Biochemist: The target is a MarR family transcriptional regulator from an unclassified Streptomyces.

Target sequence: MNRITPRQWAILEALRDHLAECGVGLTVRELGERVGLASSSSASHRLHRLEAARLLTRSGREWTTVTLTGAAVKLLAHRPLVGSRRVV

Starting nanobody, numbered sequentially along the chain: QVQLVESGGGLAKPGGSLRLSCVATGTISYIIAMGWYRQAPGKDRELVAEILSDGRTKYADSVKGRFTISRDDAKNAVYLQMSDLKSEDTAVYYCNIIILRIVDGDVDIEQYWGQGTRVTVSS

All structures and outcomes discussed here are computed predictions, with no experimental test behind them.

The first step is D to T at position 108, in the binder's CDR3. The aspartate lies against target M1 and R3 and forms a salt bridge with R3. What happens?

Structural biologist: The mutation is predicted to be tolerated, with no gain, so the starting design remains the current lead. Threonine contacts target N2 and R3 without the salt bridge, which suggests that this charge pair is dispensable.

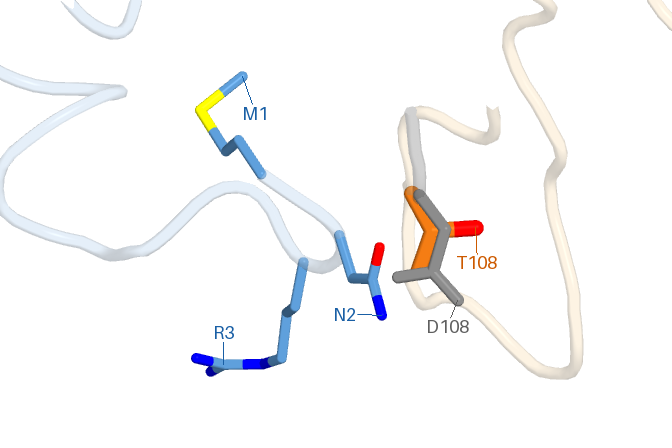
D to T at position 108, with the old side chain gray, the new one orange, and target M1, N2 and R3 blue. Here and below, any dashes link polar atoms that lie close in one sampled model; the description keeps to bonds found in a majority of the models.

Biochemist: Binder V107 shares a backbone hydrogen bond with target I4 and nestles against I4, W9 and L75. What about V to I at position 107?

Structural biologist: Predicted affinity decreases. Isoleucine reaches the same three hydrophobic residues, but the backbone hydrogen bond is gone. Its extra carbon may push the two main chains apart.

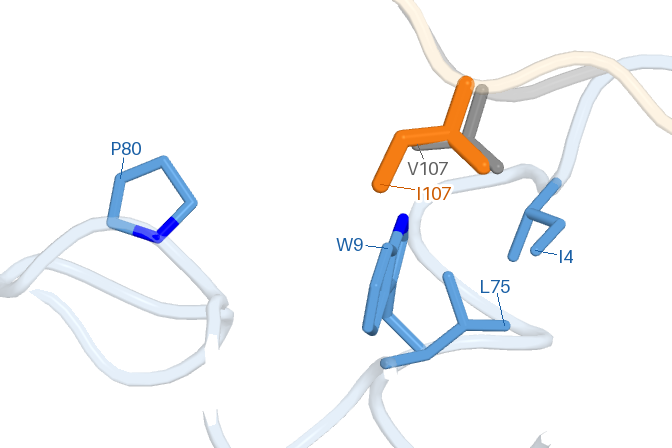
V to I at position 107, beside target I4, W9, L75 and P80.

Biochemist: In CDR1, binder I32 rests on target R54 and A71. How does I to M at position 32 fare?

Structural biologist: It ranks lower, and the complex is too uncertain to assign new contacts. Perhaps the compact, branched isoleucine supports this surface better than a flexible methionine.

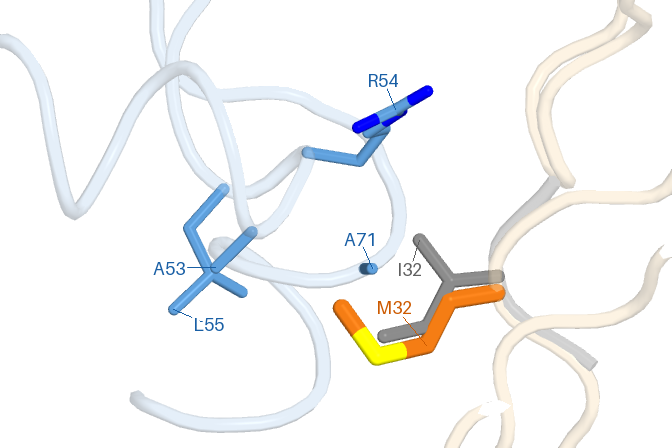
I to M at position 32, near target A53, R54, L55 and A71.

Biochemist: Binder I98, in CDR3, also lies against target R54. What does I to R at position 98 do?

Structural biologist: The variant is predicted to bind more weakly. No reliable binding geometry emerges, though putting a positive charge beside the target's arginine is a plausible cost.

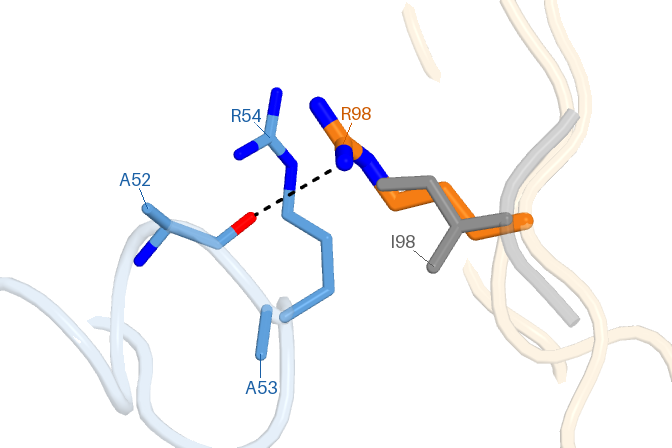
I to R at position 98, with target A52, A53 and R54.

Biochemist: In CDR2, binder R56 hydrogen bonds to target T67 and the backbone of L68. What follows from R to K at position 56?

Structural biologist: That is predicted to be damaging. Lysine keeps the charge but makes no lasting contact with the target. The site probably depends on the reach and multiple hydrogen bond donors of arginine.

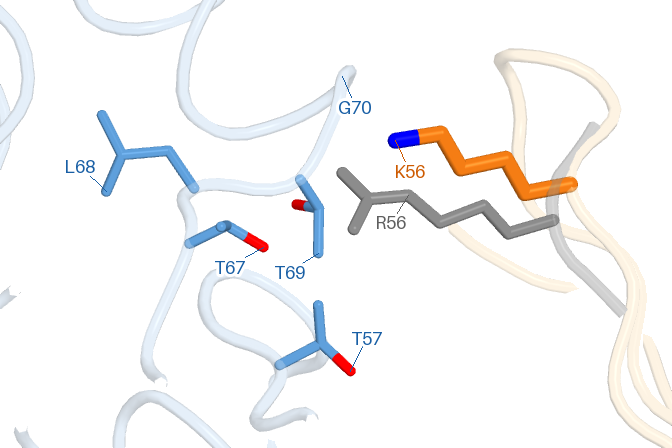
R to K at position 56, near target T57, T67, L68, T69 and G70.

Biochemist: Returning to the binder isoleucine beside target R54, what about I to E at position 98?

Structural biologist: Predicted affinity decreases sharply, and the binder cannot be placed with confidence. Since both charges do worse here, I infer that the position needs nonpolar packing, even next to an arginine.

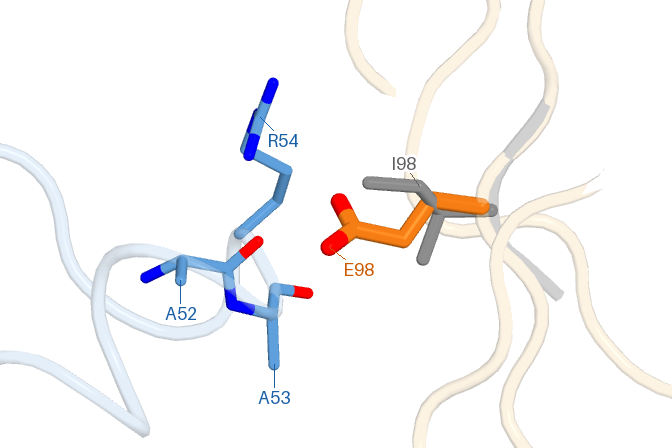
I to E at position 98, overlaid on the earlier design's pose, with target A52, A53 and R54.

Biochemist: Binder I102, in CDR3, has no consistent contact with the target. How does I to R at position 102 compare?

Structural biologist: It ranks higher and becomes the current lead. The arginine just grazes target L75 and H78. A long polar side chain may suit this edge of the interface, but such light contacts do not fully explain the gain.

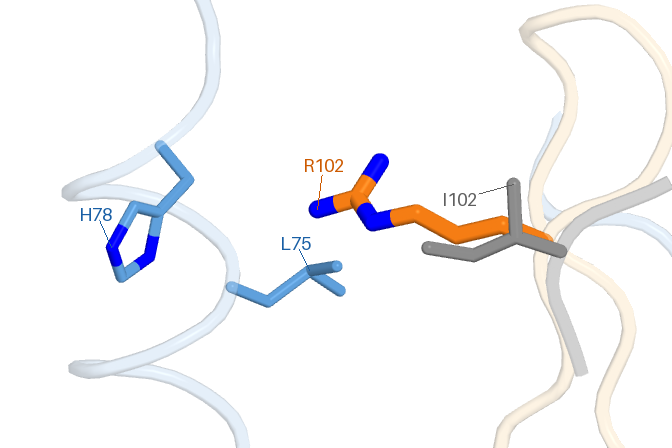
I to R at position 102, beside target L75 and H78.

Biochemist: Binder S53, in CDR2, only brushes target A71. What comes of S to W at position 53?

Structural biologist: The design is predicted to bind much more weakly. Tryptophan finds no stable partner, and binder A33 loses its contact with target R54. The bulky ring may disturb how the neighboring loops sit.

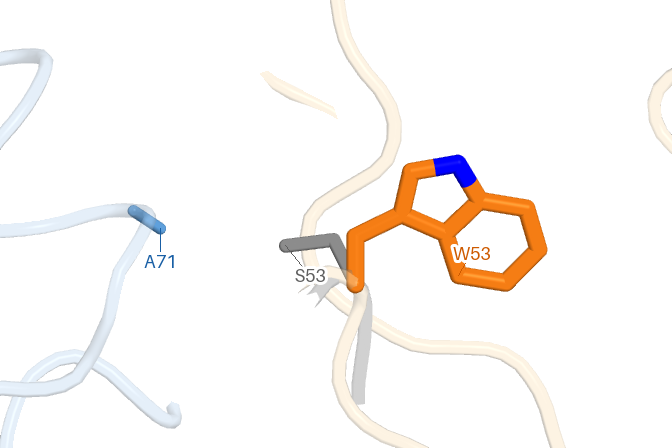
S to W at position 53, near target A71.

Biochemist: The next step combines I to V at position 99, D to E at position 106 and E to N at position 110. In the binder's CDR3, I99 has no regular target contact, D106 packs and forms a salt bridge with target R3, and E110 rests on target M1. What is the result?

Structural biologist: Together they are predicted to be advantageous, and all three enter the current lead. Binder V99 stays off the target, E106 touches target R3 without the salt bridge, and N110 skims target M1 and N2. Binder I109 also gains contact with target L55. The loop may settle better, but no single mutation can take the credit.

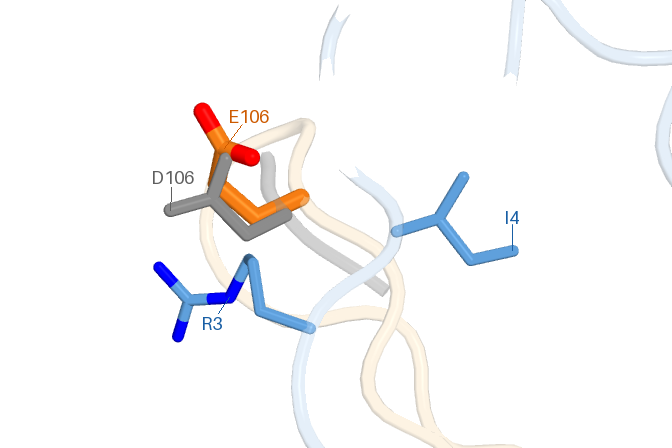
D to E at position 106, with target R3 and I4.

Biochemist: Now take Y to W at position 30, D to N at position 54 and R to G at position 56. Binder Y30 lies on target A71 and K74, binder D54 contacts target G70 and hydrogen bonds to its backbone, and binder R56 bonds to target T67 and L68. How does that rank?

Structural biologist: Far lower. Tryptophan keeps the tyrosine's partners, but neither new CDR2 residue holds on to the target, and binder I32 and L52 both lose target R54. The missing CDR2 hydrogen bonds are a likely cause, although the three effects cannot be separated.

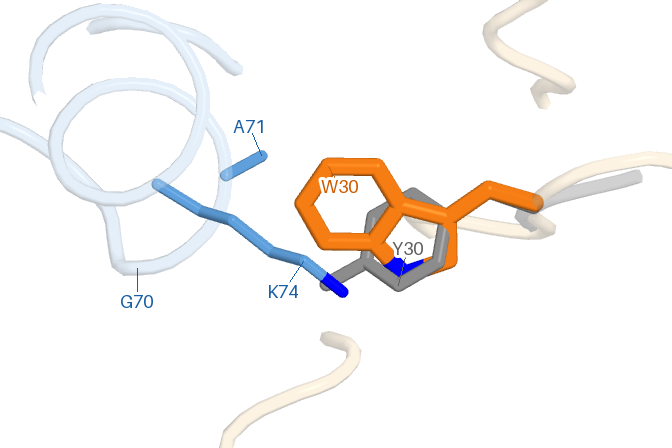
Y to W at position 30, beside target G70, A71 and K74.

Biochemist: What about S to T at position 53, D to N at position 54 and L to M at position 100? The old residues respectively graze target A71, bond to target G70 and lean on target L75.

Structural biologist: This combination is predicted to be very damaging. There is no dependable model of the complex, so contacts cannot tell us which mutation is responsible.

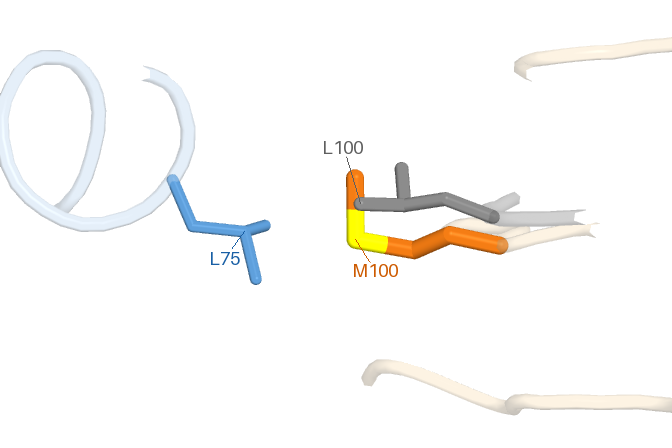
L to M at position 100, overlaid on the earlier design's pose, with target L75.

Biochemist: Binder Q111, in CDR3, makes no persistent target contact. What does Q to K at position 111 do?

Structural biologist: Predicted affinity is about unchanged, so the current lead keeps glutamine. Lysine hydrogen bonds to the backbone of target A52 but also approaches the positive charge of target R54. The attraction and repulsion may cancel.

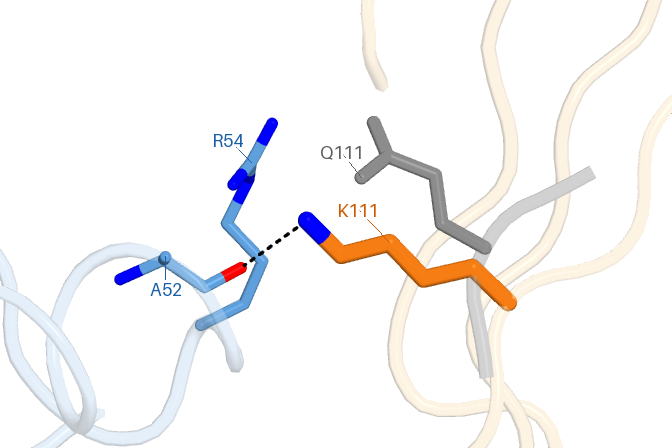
Q to K at position 111, near target A52 and R54.

Biochemist: Next come R to E at position 56, I to F at position 109 and N to R at position 110. Binder R56 bonds to target T67 and L68. Binder I109 pairs its backbone with target N2 and contacts target I4, A53 and L55, while binder N110 brushes target M1 and N2. What happens?

Structural biologist: The variant ranks far lower, with no trustworthy pose. Reversing the charge at 56 could remove its hydrogen bonds, and phenylalanine could crowd the site at 109, but both are conjectures.

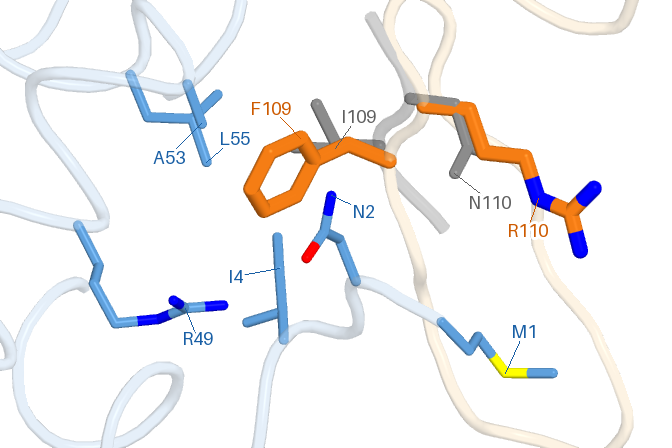
I to F at position 109 and N to R at position 110, with target M1, N2, I4, R49, A53 and L55.

Biochemist: In the current lead, binder R102 lightly touches target K74, L75 and H78. What about the reversal, R to I at position 102?

Structural biologist: Predicted affinity decreases, so arginine stays. Isoleucine again fails to engage the target, supporting the idea that arginine is useful at this rim despite its faint contacts.

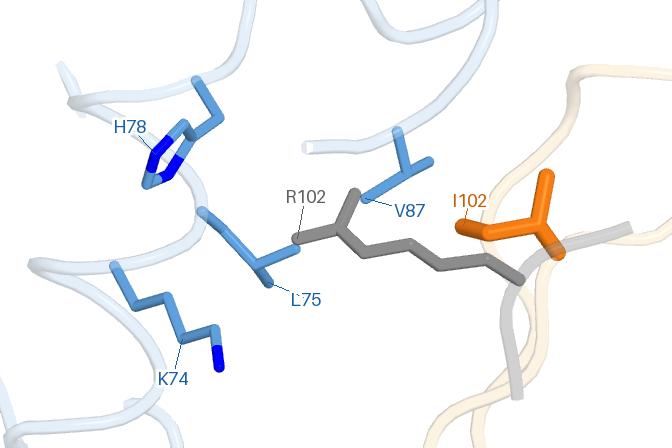
R to I at position 102, with target K74, L75, H78 and V87.

Biochemist: And I to L at position 109 alone, where isoleucine has its backbone bond to target N2 and sits among target I4, A53 and L55?

Structural biologist: The leucine variant is predicted to bind more weakly. It keeps the backbone bond and the contacts with target I4 and L55, but loses A53. Elsewhere, binder R56 gains target T57 and binder I32 loses target R54. As the two side chains are isomers, branching seems to matter here.

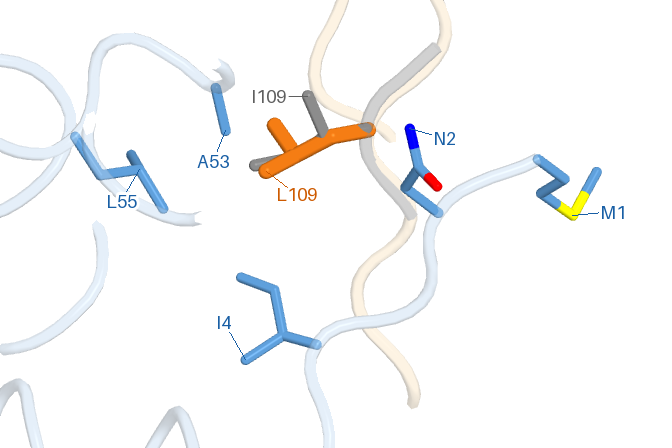
I to L at position 109, among target M1, N2, I4, A53 and L55.

Biochemist: Consider S to R at position 53, D to N at position 54 and N to L at position 110. The serine skims target A71, the aspartate bonds to target G70, and the asparagine grazes target M1 and N2. How does this set fare?

Structural biologist: It brings a large decrease in predicted affinity and leaves the binding geometry unresolved. Every combination with asparagine at binder position 54 ranks far lower, which casts suspicion on that mutation without isolating it.

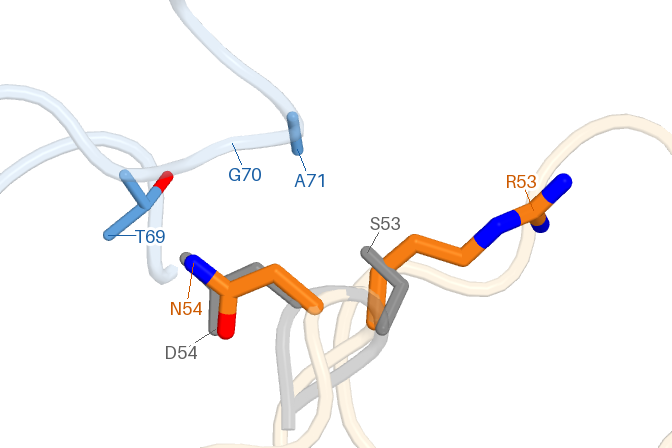
D to N at position 54 and S to R at position 53, overlaid on the earlier design's pose, with target T69, G70 and A71.

Biochemist: Binder A33, in CDR1, sits against target R54. What is the effect of A to M at position 33?

Structural biologist: It ranks about the same and is not carried forward. Methionine also contacts target R54, so there appears to be room for a longer side chain but little reward.

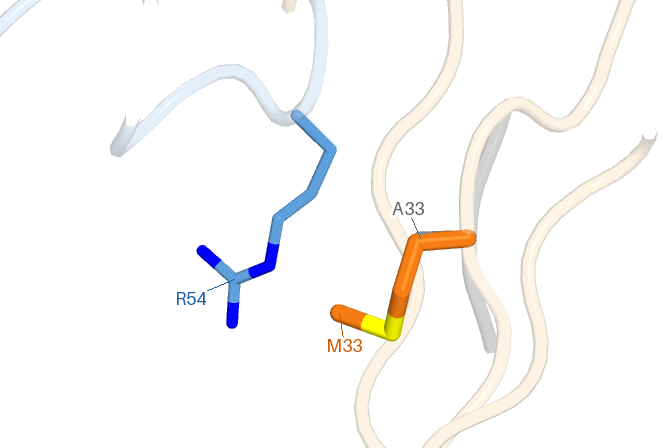
A to M at position 33, beside target R54.

Biochemist: Binder L100 leans on target L75. What about L to A at position 100?

Structural biologist: That design is predicted to bind more tightly and becomes the current lead. Alanine still contacts target L75, and binder L52 regains contact with target T69. Trimming the side chain may let the binder sit more comfortably against this target helix.

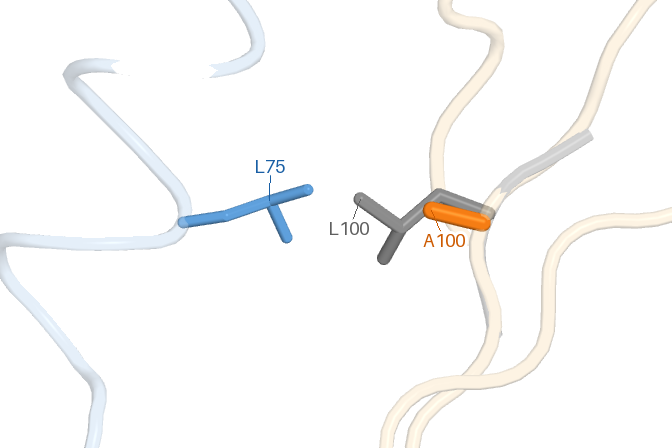
L to A at position 100, next to target L75.

Biochemist: On this background, binder Q111 still has no stable target partner. How does Q to K at position 111 compare now?

Structural biologist: Again it is predicted to be tolerated without benefit, and the current lead stands. The bond to the backbone of target A52 returns, as does the like charge near target R54, suggesting the same trade-off.

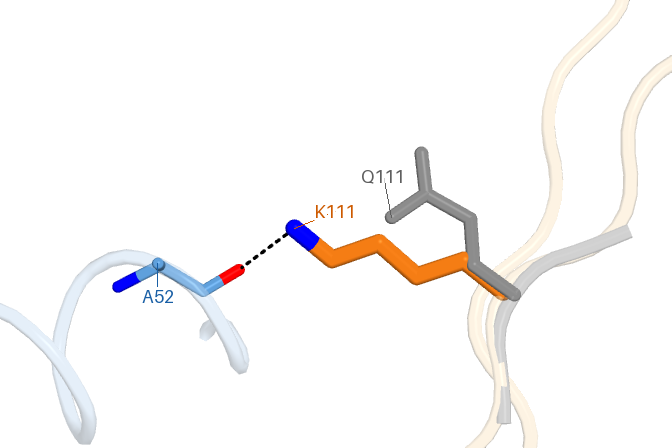
Q to K at position 111, with target A52.

Biochemist: Which design is best overall?

Structural biologist: The current lead, which ranks far higher than the start and has a confidently predicted interface. It carries I to V at position 99, L to A at position 100, I to R at position 102, D to E at position 106 and E to N at position 110, all in CDR3.

Final sequence: QVQLVESGGGLAKPGGSLRLSCVATGTISYIIAMGWYRQAPGKDRELVAEILSDGRTKYADSVKGRFTISRDDAKNAVYLQMSDLKSEDTAVYYCNIIVARRVDGEVDINQYWGQGTRVTVSS

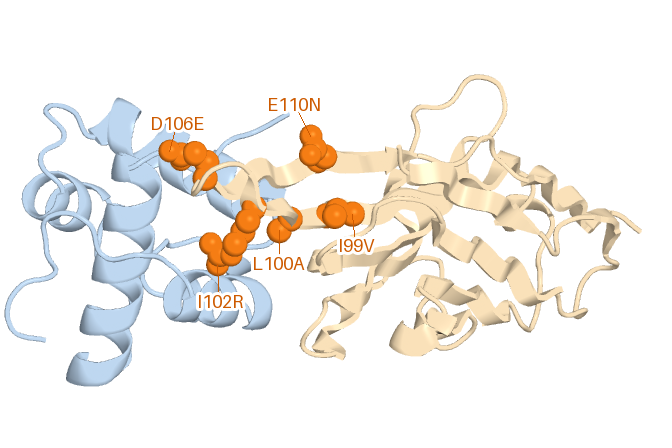
The whole final complex, with the target pale blue, the binder pale orange and the side chains that differ from the start as orange spheres.

Biochemist: So what does this target want from a binder?

Structural biologist: The predictions favor three anchoring regions. First, target R54 is surrounded by nonpolar binder residues I32, A33, L52 and I98, with a hydrogen bond from binder Y37 and a salt bridge from binder E50. Isoleucine is preferred at 32 and 98, while 33 accepts methionine.

Second, binder D54 and R56 hydrogen bond to the target stretch from T67 to G70, with binder Y30 resting on the adjoining helix. Arginine is specifically favored at 56; the case for aspartate at 54 rests on its contacts and on combined mutations.

Third, binder V107 and I109 pair their backbones with target I4 and N2 while their side chains meet a hydrophobic patch. Shape appears critical, since even close substitutes rank lower.

Around these anchors, the predictions favor a small residue at binder position 100 and arginine at 102, and allow some latitude at 108 and 111. They argue against either charge at 98, a bulky ring at 53, and mutations that sacrifice the hydrogen bonds of CDR2 or the backbone pairing of CDR3.